User: The target is an EF-hand domain-containing protein from Pentapetalae.

Target sequence: MFQRFDRDRNGSIDSSELGQALNSLGFCVSRVIVNLLISKFNKSGGRCSLQYDSFIECCLTVRGLTETFNAKAQGGKATFGCEEFLMNVLPFIIA

Starting antibody Fv, numbered sequentially along each chain: VH: EVQLQQSGPELVKPGASVKVSCKASGYTSSRYLMYWVKQNHGESLEWIAYIISRSDGPFYNQKFQGKATVTLDKSSSTAFMHLNSLTSEDSAVYYCARGGITLEFWGQGTLVTVSA VL: QAVVTQESALTTSPGETVTLTCRSSTGAVTTLNFANWVQEKPDHLFSGLIGVTDERFPGVPARFSGSLTGDKAVLTITGAQTEDEAIYFCALFYMLGWVFGGGTKLTVL

This is the structural model for those sequences.
Amino acid sequence: MFQRFDRDRNGSIDSSELGQALNSLGFCVSRVIVNLLISKFNKSGGRCSLQYDSFIECCLTVRGLTETFNAKAQGGKATFGCEEFLMNVLPFIIA
Amino acid sequence: EVQLQQSGPELVKPGASVKVSCKASGYTSSRYLMYWVKQNHGESLEWIAYIISRSDGPFYNQKFQGKATVTLDKSSSTAFMHLNSLTSEDSAVYYCARGGITLEFWGQGTLVTVSA
Amino acid sequence: QAVVTQESALTTSPGETVTLTCRSSTGAVTTLNFANWVQEKPDHLFSGLIGVTDERFPGVPARFSGSLTGDKAVLTITGAQTEDEAIYFCALFYMLGWVFGGGTKLTVL
Repeated sequence: MFQRFDRDRNGSIDSSELGQALNSLGFCVSRVIVNLLISKFNKSGGRCSLQYDSFIECCLTVRGLTETFNAKAQGGKATFGCEEFLMNVLPFIIA
Repeated sequence: EVQLQQSGPELVKPGASVKVSCKASGYTSSRYLMYWVKQNHGESLEWIAYIISRSDGPFYNQKFQGKATVTLDKSSSTAFMHLNSLTSEDSAVYYCARGGITLEFWGQGTLVTVSA
Repeated sequence: QAVVTQESALTTSPGETVTLTCRSSTGAVTTLNFANWVQEKPDHLFSGLIGVTDERFPGVPARFSGSLTGDKAVLTITGAQTEDEAIYFCALFYMLGWVFGGGTKLTVL
């Protein structure tokens, strides 16, 4: 009888921990956004958690997008032309 | 299990550039982060940058933006760090390190000496 | 900027238990700082001991353990040996980068 090792040495972080991590970085995002982020960065599909490399990538993406927004923001709002918006966003979603 | 072999010491003049290599052997994982770390003259350590192996983009410590450029050649299992416009403040030992969100494996270090 | 503080030096004897601490200027160390412990032996020989607070890497002797205690990351060496004489750095993941402590020089007499 063979025992299989299914342990993942990369570890993982759940939605509550992701929310806490984003909050500690200064991003107060809703539970809906946290769940969407896990869905988008969960490369194994169907799980409610991120492996650590995906977690770092997720946090870097949120920070990059937030910095791009804040560089143009006045009073919590920013105005973008369509192509300008794509140029600012695509570097964070093309992988 | 993973061994990191760095390129040899560099003695260069101010204003020059160097490229440090870090070749990984003995590993089987496709999911990792590759880190670069500077050990200053007083033994203090600073992180420089990291690359997520499944991503295209490096991420830099703001202090080293414009100074360091890091790349990863997956086909040769070799990471590179290019340091430009060297000054005496860049004289240090530079390490590559590798792991998950961990600093598990370290290269032997590359001494960079910037001297007139 | 975060400052990570460690004891500068500690002395112990073979067989004794020694505790190294790692404190952050920004507040309590948590599991989201992913505390790492790294050993430097003579001639700049670096190797990881523990990551993610308490996860011992393969091949690291069982006498090394990591924990969070009293708002600090802690490295415990239970039954120190003469080959454990080294400099020990802690590293905390803060703002998506690493902040290293100044290192603790452990002497085993």

Model: Every structure and binding effect discussed here is computed, not measured.

User: What happens with heavy R31Y, heavy R54N and light F93L?

Model: Heavy R31 hydrogen-bonds to target Q51 and S54 and salt-bridges to D53. Heavy R54 grazes target K43 and D53, and light F93 rests on target I56. Predicted affinity falls sharply, and the variant has no reliable placement. Removing both positive charges near target D53 may contribute.

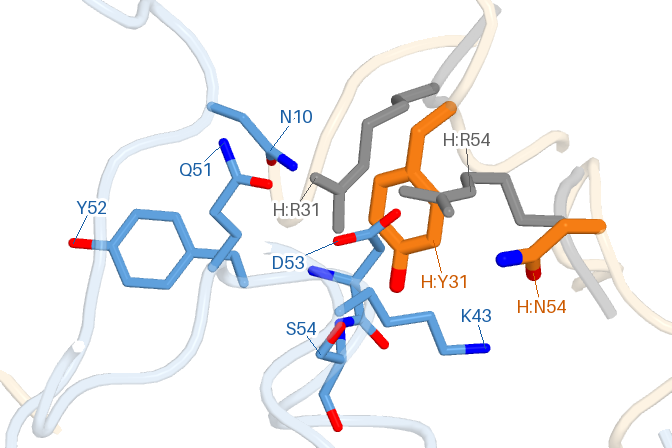
Heavy R31Y and R54N overlaid on the earlier pose near target K43, Q51, D53 and S54, with old side chains gray, new ones orange and target residues blue. Each close-up shows one of several predicted models, with close polar atoms joined by dashes; the description keeps to bonds found in a majority of the models.

User: And heavy R31L, heavy R54A and light L96A?

Model: The same arginines change, along with light L96, which nestles against target L25, C59, L60 and R63. The result is a large predicted loss, with no dependable pose. Lost charge pairing and reduced hydrophobic packing are both plausible causes.

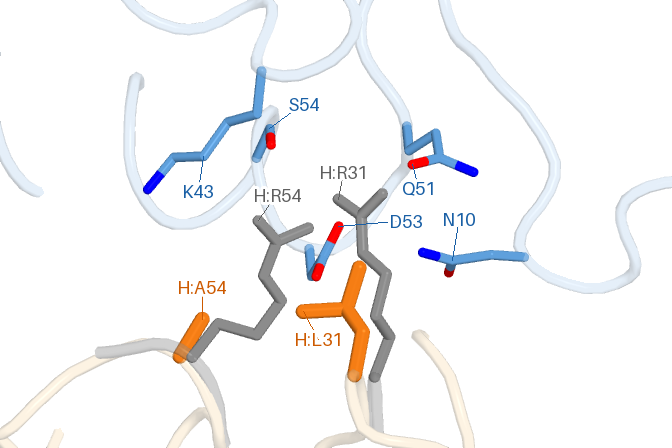
Heavy R31L and R54A superimposed on the earlier pose beside target K43, Q51, D53 and S54.

User: What about heavy G57Q alone?

Model: Heavy G57 has no stable target contact. The variant is more likely to bind, by the model, and becomes the working design. The glutamine reaches target L60, while heavy R54 now touches target K43, salt-bridges to D53 and hydrogen-bonds to S54. These additions seem to outweigh light M95 and L96 losing contacts with target R63.

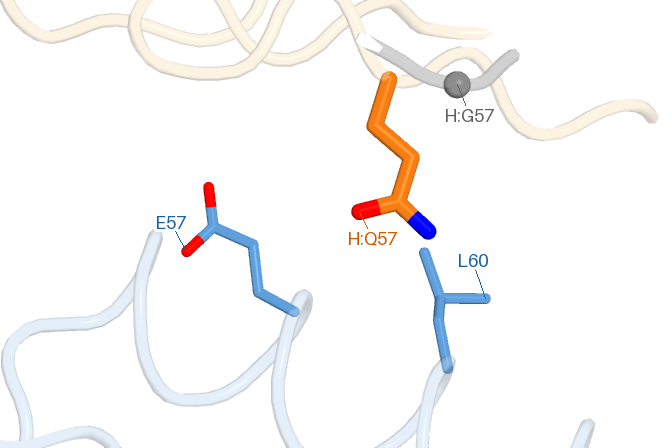
Heavy G57Q with target E57 and L60.

User: How do heavy R31K and light F34H fare?

Model: Heavy R31 engages target Q51 and D53, and light F34 lies against target I13, Y52 and F55. Predicted affinity decreases greatly, leaving the pose uncertain. Lysine keeps the charge but lacks arginine's hydrogen-bonding geometry, and histidine is rather polar for that hydrophobic patch. Either could be responsible.

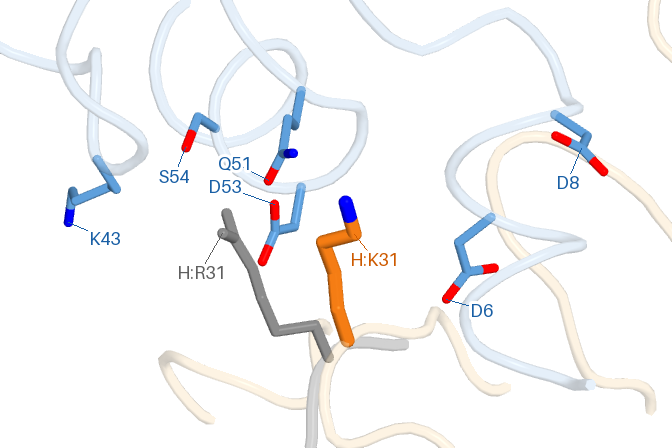
Heavy R31K near target Q51, D53 and S54.

User: What do heavy F59V, heavy G100L and light F57H do?

Model: Heavy F59 covers target L60 and R63, heavy G100 brushes target N10, and light F57 makes no lasting contact. Predicted affinity is about unchanged, so the working design stays. Heavy V59 keeps only target L60, and heavy L100 meets target Y52 and D53. Other contacts come and go, so gains and losses may cancel.

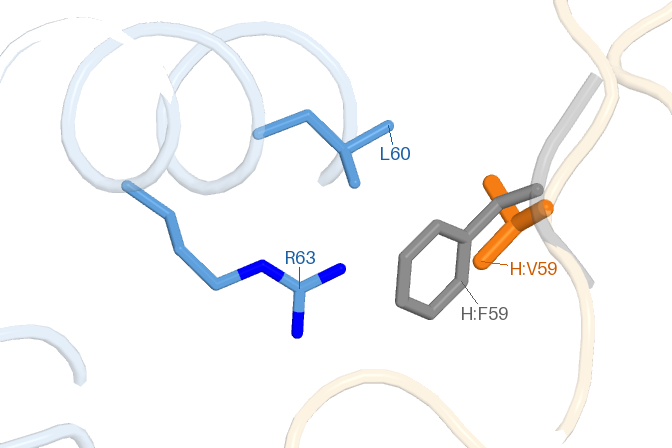
Heavy F59V beside target L60 and R63.

User: Suppose the mutations are heavy G99D, light V52Y and light P58L.

Model: The original residues only skim target D8, Y52 and R4, respectively. There is no clear predicted gain or loss, and none is kept. The pose shifts: light Y52 reaches target D6, and heavy R31 and L33 engage target Y52, but light F34 leaves target I13 and Y52. This looks like an even trade.

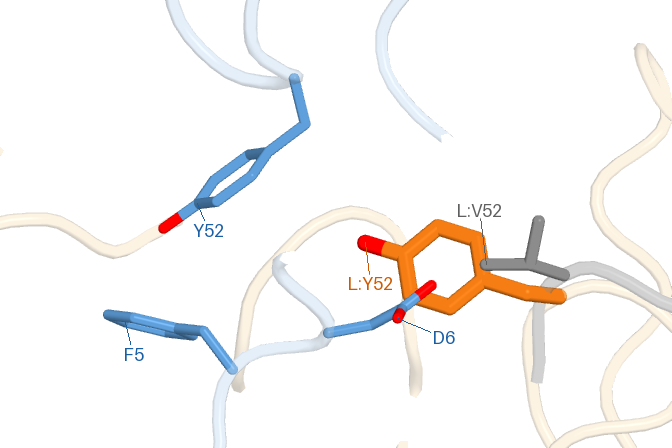
Light V52Y with target F5, D6 and Y52.

User: What about heavy G100L and light F57H with heavy I101P?

Model: Heavy I101 contacts target Y52, F55 and I56, while the other two residues hardly engage. Predicted affinity rises, and all three mutations enter the working design. Heavy L100 sits against target Y52 and D53, heavy P101 retains only target Y52, and light L96 regains target R63. Light H57 makes no stable contact. Proline may brace the loop around the new leucine, though its effect is not isolated.

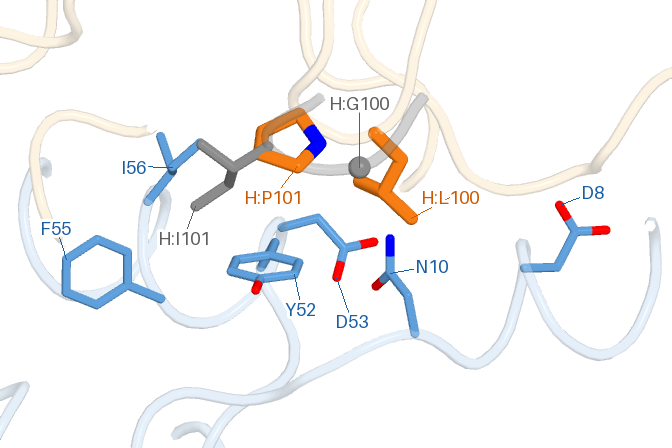
Heavy I101P and G100L near target Y52, D53, F55 and I56.

User: How does light L96Y do by itself?

Model: Light L96 fits among target L25, C59, L60 and R63. By the model, this variant is far less likely to bind, and its placement is unresolved. Since nothing else changes, the likely reading is that tyrosine is too bulky or polar for this site.

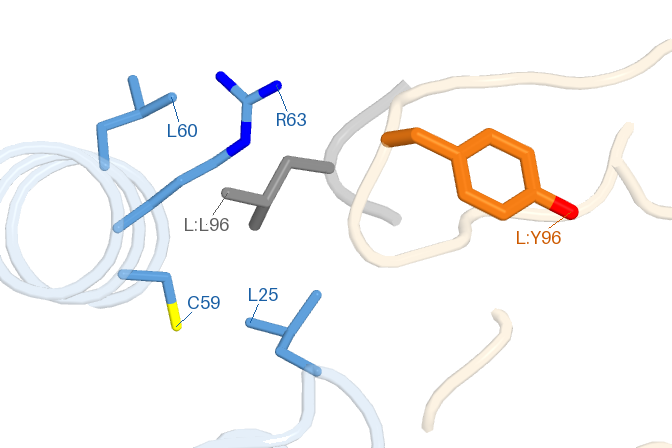
Light L96Y placed on the earlier pose among target L25, C59, L60 and R63.

User: And heavy P101Q, light F34Y and light D54S?

Model: Heavy P101 touches target Y52, light F34 contacts target I13, Y52 and F55, and light D54 has no consistent target partner. A large predicted loss follows, without a trustworthy pose. The added hydroxyl may suit the hydrophobic patch poorly, or glutamine may loosen the heavy loop.

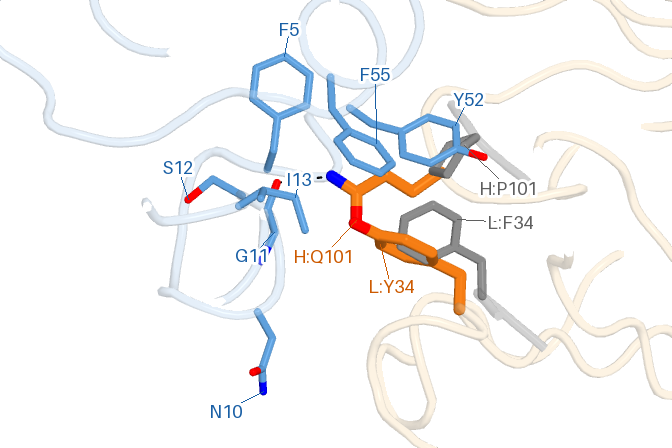
Light F34Y and heavy P101Q around target I13, Y52 and F55.

User: What comes of heavy L100P, light L32K and light E55N?

Model: Heavy L100 leans on target Y52 and D53, light L32 lies along target E17, Q20 and A21, and light E55 grazes target N10. Predicted affinity falls steeply, and no clear pose emerges. Losing the leucines' packing may cost more than lysine could gain near target E17.

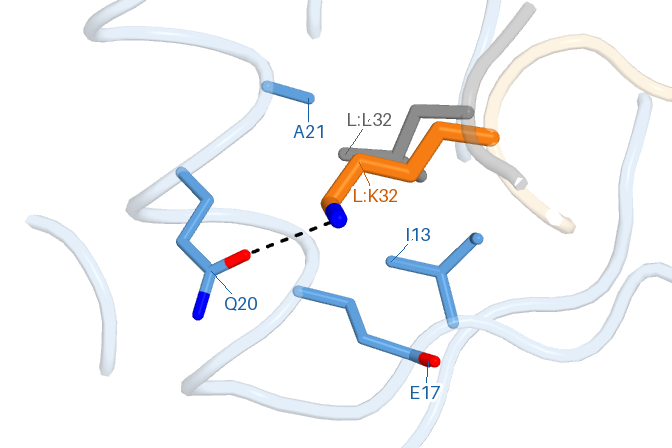
Light L32K beside target I13, E17, Q20 and A21.

User: How about heavy R54L with light L32Y and F34L?

Model: Heavy R54 touches target K43, hydrogen-bonds to S54 and pairs with E57. Light L32 meets target E17, Q20 and A21, and light F34 meets target I13, Y52 and F55. The model makes this variant much less likely to bind and cannot place it reliably. The lost salt bridge or altered side-chain shapes could explain that.

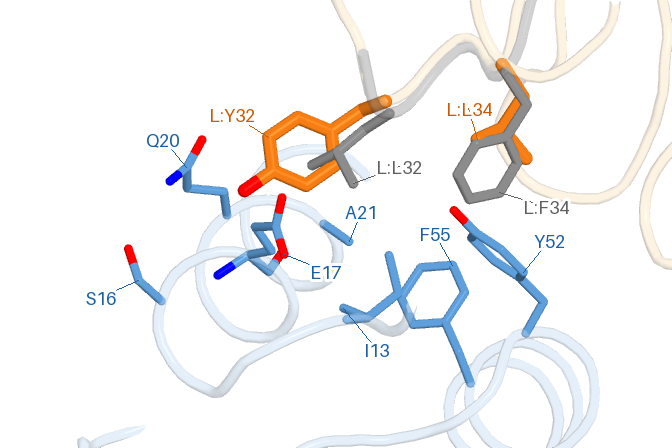
Light L32Y and F34L overlaid on the earlier pose near target I13, E17, Q20, A21, Y52 and F55.

User: What happens with heavy I52K, heavy F59E and light V52W?

Model: Heavy I52 contacts target I56 and E57, heavy F59 covers target L60 and R63, and light V52 touches target Y52. Predicted affinity decreases sharply, with the pose in doubt. Despite opposite charges nearby, lysine and glutamate may cover target I56 and L60 poorly, and tryptophan may crowd its site.

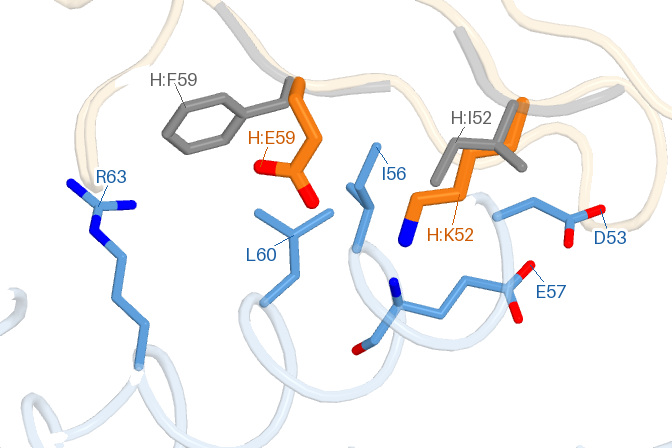
Heavy I52K and F59E superimposed on the earlier pose by target I56, E57, L60 and R63.

User: And heavy Y27F, Y50Q and F105Y?

Model: Of these, only heavy Y50 consistently touches the target, at I56. The predicted loss is large, and there is no dependable pose. Removing the aromatic ring from target I56 is the simplest explanation, though the other mutations could affect loop shape.

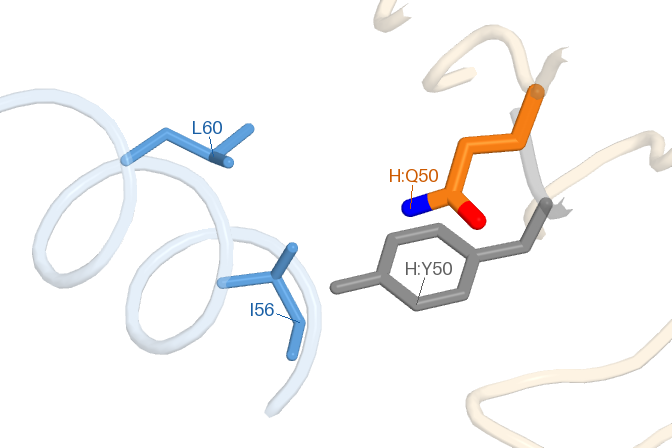
Heavy Y50Q with target I56 and L60.

User: What do heavy Y27H and P101N do?

Model: Heavy Y27 has no stable contact, and heavy P101 rests on target Y52. Predicted affinity falls a long way. Heavy N101 hydrogen-bonds to the backbone of target Y52, but the pose shifts. Heavy R31 trades its bond to target Q51 for S54 and E57, heavy I52 leaves target I56, and heavy R54 loses its bond to target S54. The new bonds apparently cannot offset the rearrangement, which either mutation might cause.

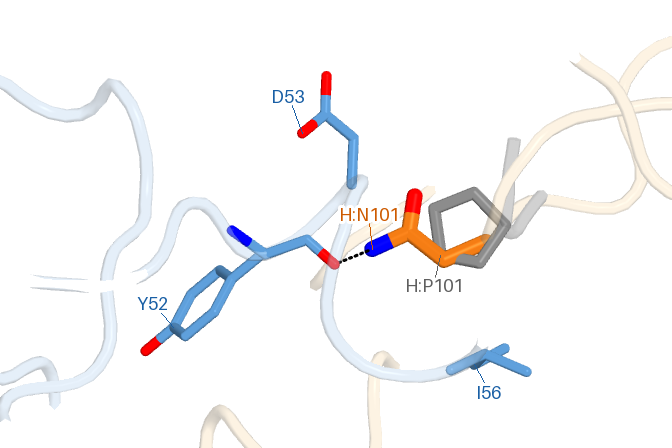
Heavy P101N near target Y52, D53 and I56, with the old binder overlaid on the new pose.

User: How does heavy F59V fare alongside heavy P58T?

Model: Heavy F59 lies on target L60 and R63, while heavy P58 has no lasting contact. Predicted affinity increases, and both mutations are kept. Heavy V59 retains target L60, heavy T58 has no stable target partner, and heavy S55 now presses against target E57. Replacing proline may let the loop settle differently. However, heavy F59V also appears in a neutral variant, and the contacts do not show which mutation helps.

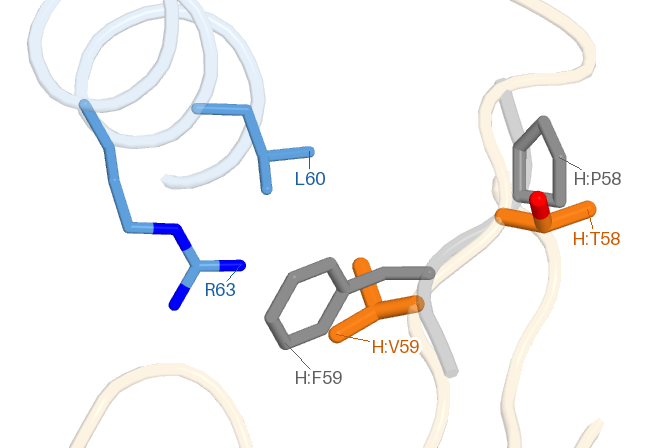
Heavy F59V and P58T beside target L60 and R63.

User: Which design is best overall?

Model: The best carries heavy G57Q, P58T, F59V, G100L and I101P, plus light F57H. By the model, it is far more likely to bind than the starting design, with moderate confidence in its interface.

Final sequence: VH: EVQLQQSGPELVKPGASVKVSCKASGYTSSRYLMYWVKQNHGESLEWIAYIISRSDQTVYNQKFQGKATVTLDKSSSTAFMHLNSLTSEDSAVYYCARGLPTLEFWGQGTLVTVSA VL: QAVVTQESALTTSPGETVTLTCRSSTGAVTTLNFANWVQEKPDHLFSGLIGVTDERHPGVPARFSGSLTGDKAVLTITGAQTEDEAIYFCALFYMLGWVFGGGTKLTVL

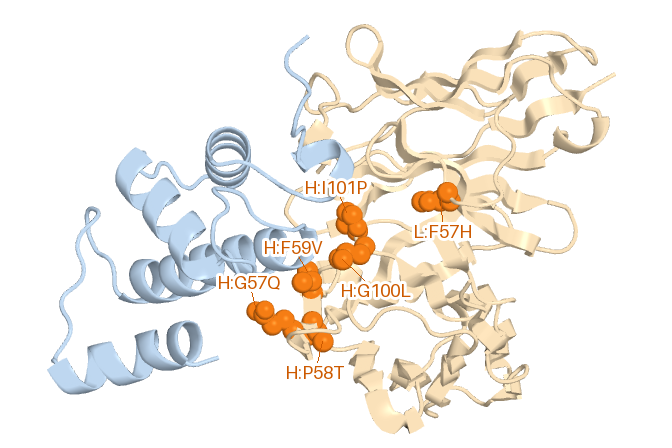
The whole final complex, with the target pale blue, the binder pale orange and side chains that differ from the start as orange spheres.

User: What does this target want from a binder?

Model: The predictions favor hydrophobic packing bordered by polar contacts. Light F34 supplies a nonpolar ring for target I13, Y52 and F55, and light L32 lies along target E17, Q20 and A21. Aromatic heavy Y50 and light F93 join aliphatic heavy I52 over target I56. At light 96, near target L25 and L60, leucine is strongly preferred to tyrosine.

Heavy R31 and R54 provide positive charge and hydrogen bonds around target Q51, D53, S54 and E57. Glutamine at heavy 57, reaching target L60, is the one individually isolated predicted gain. Heavy L100 with P101 against target Y52, and heavy T58 with V59 near target L60, are favored within their combinations.

The predictions argue against replacing the arginines, adding charge or polarity at hydrophobic contacts, and swapping heavy P101 for an amide side chain. Apart from light L96Y, those cautions rest on variants with several mutations, so each position's share remains uncertain.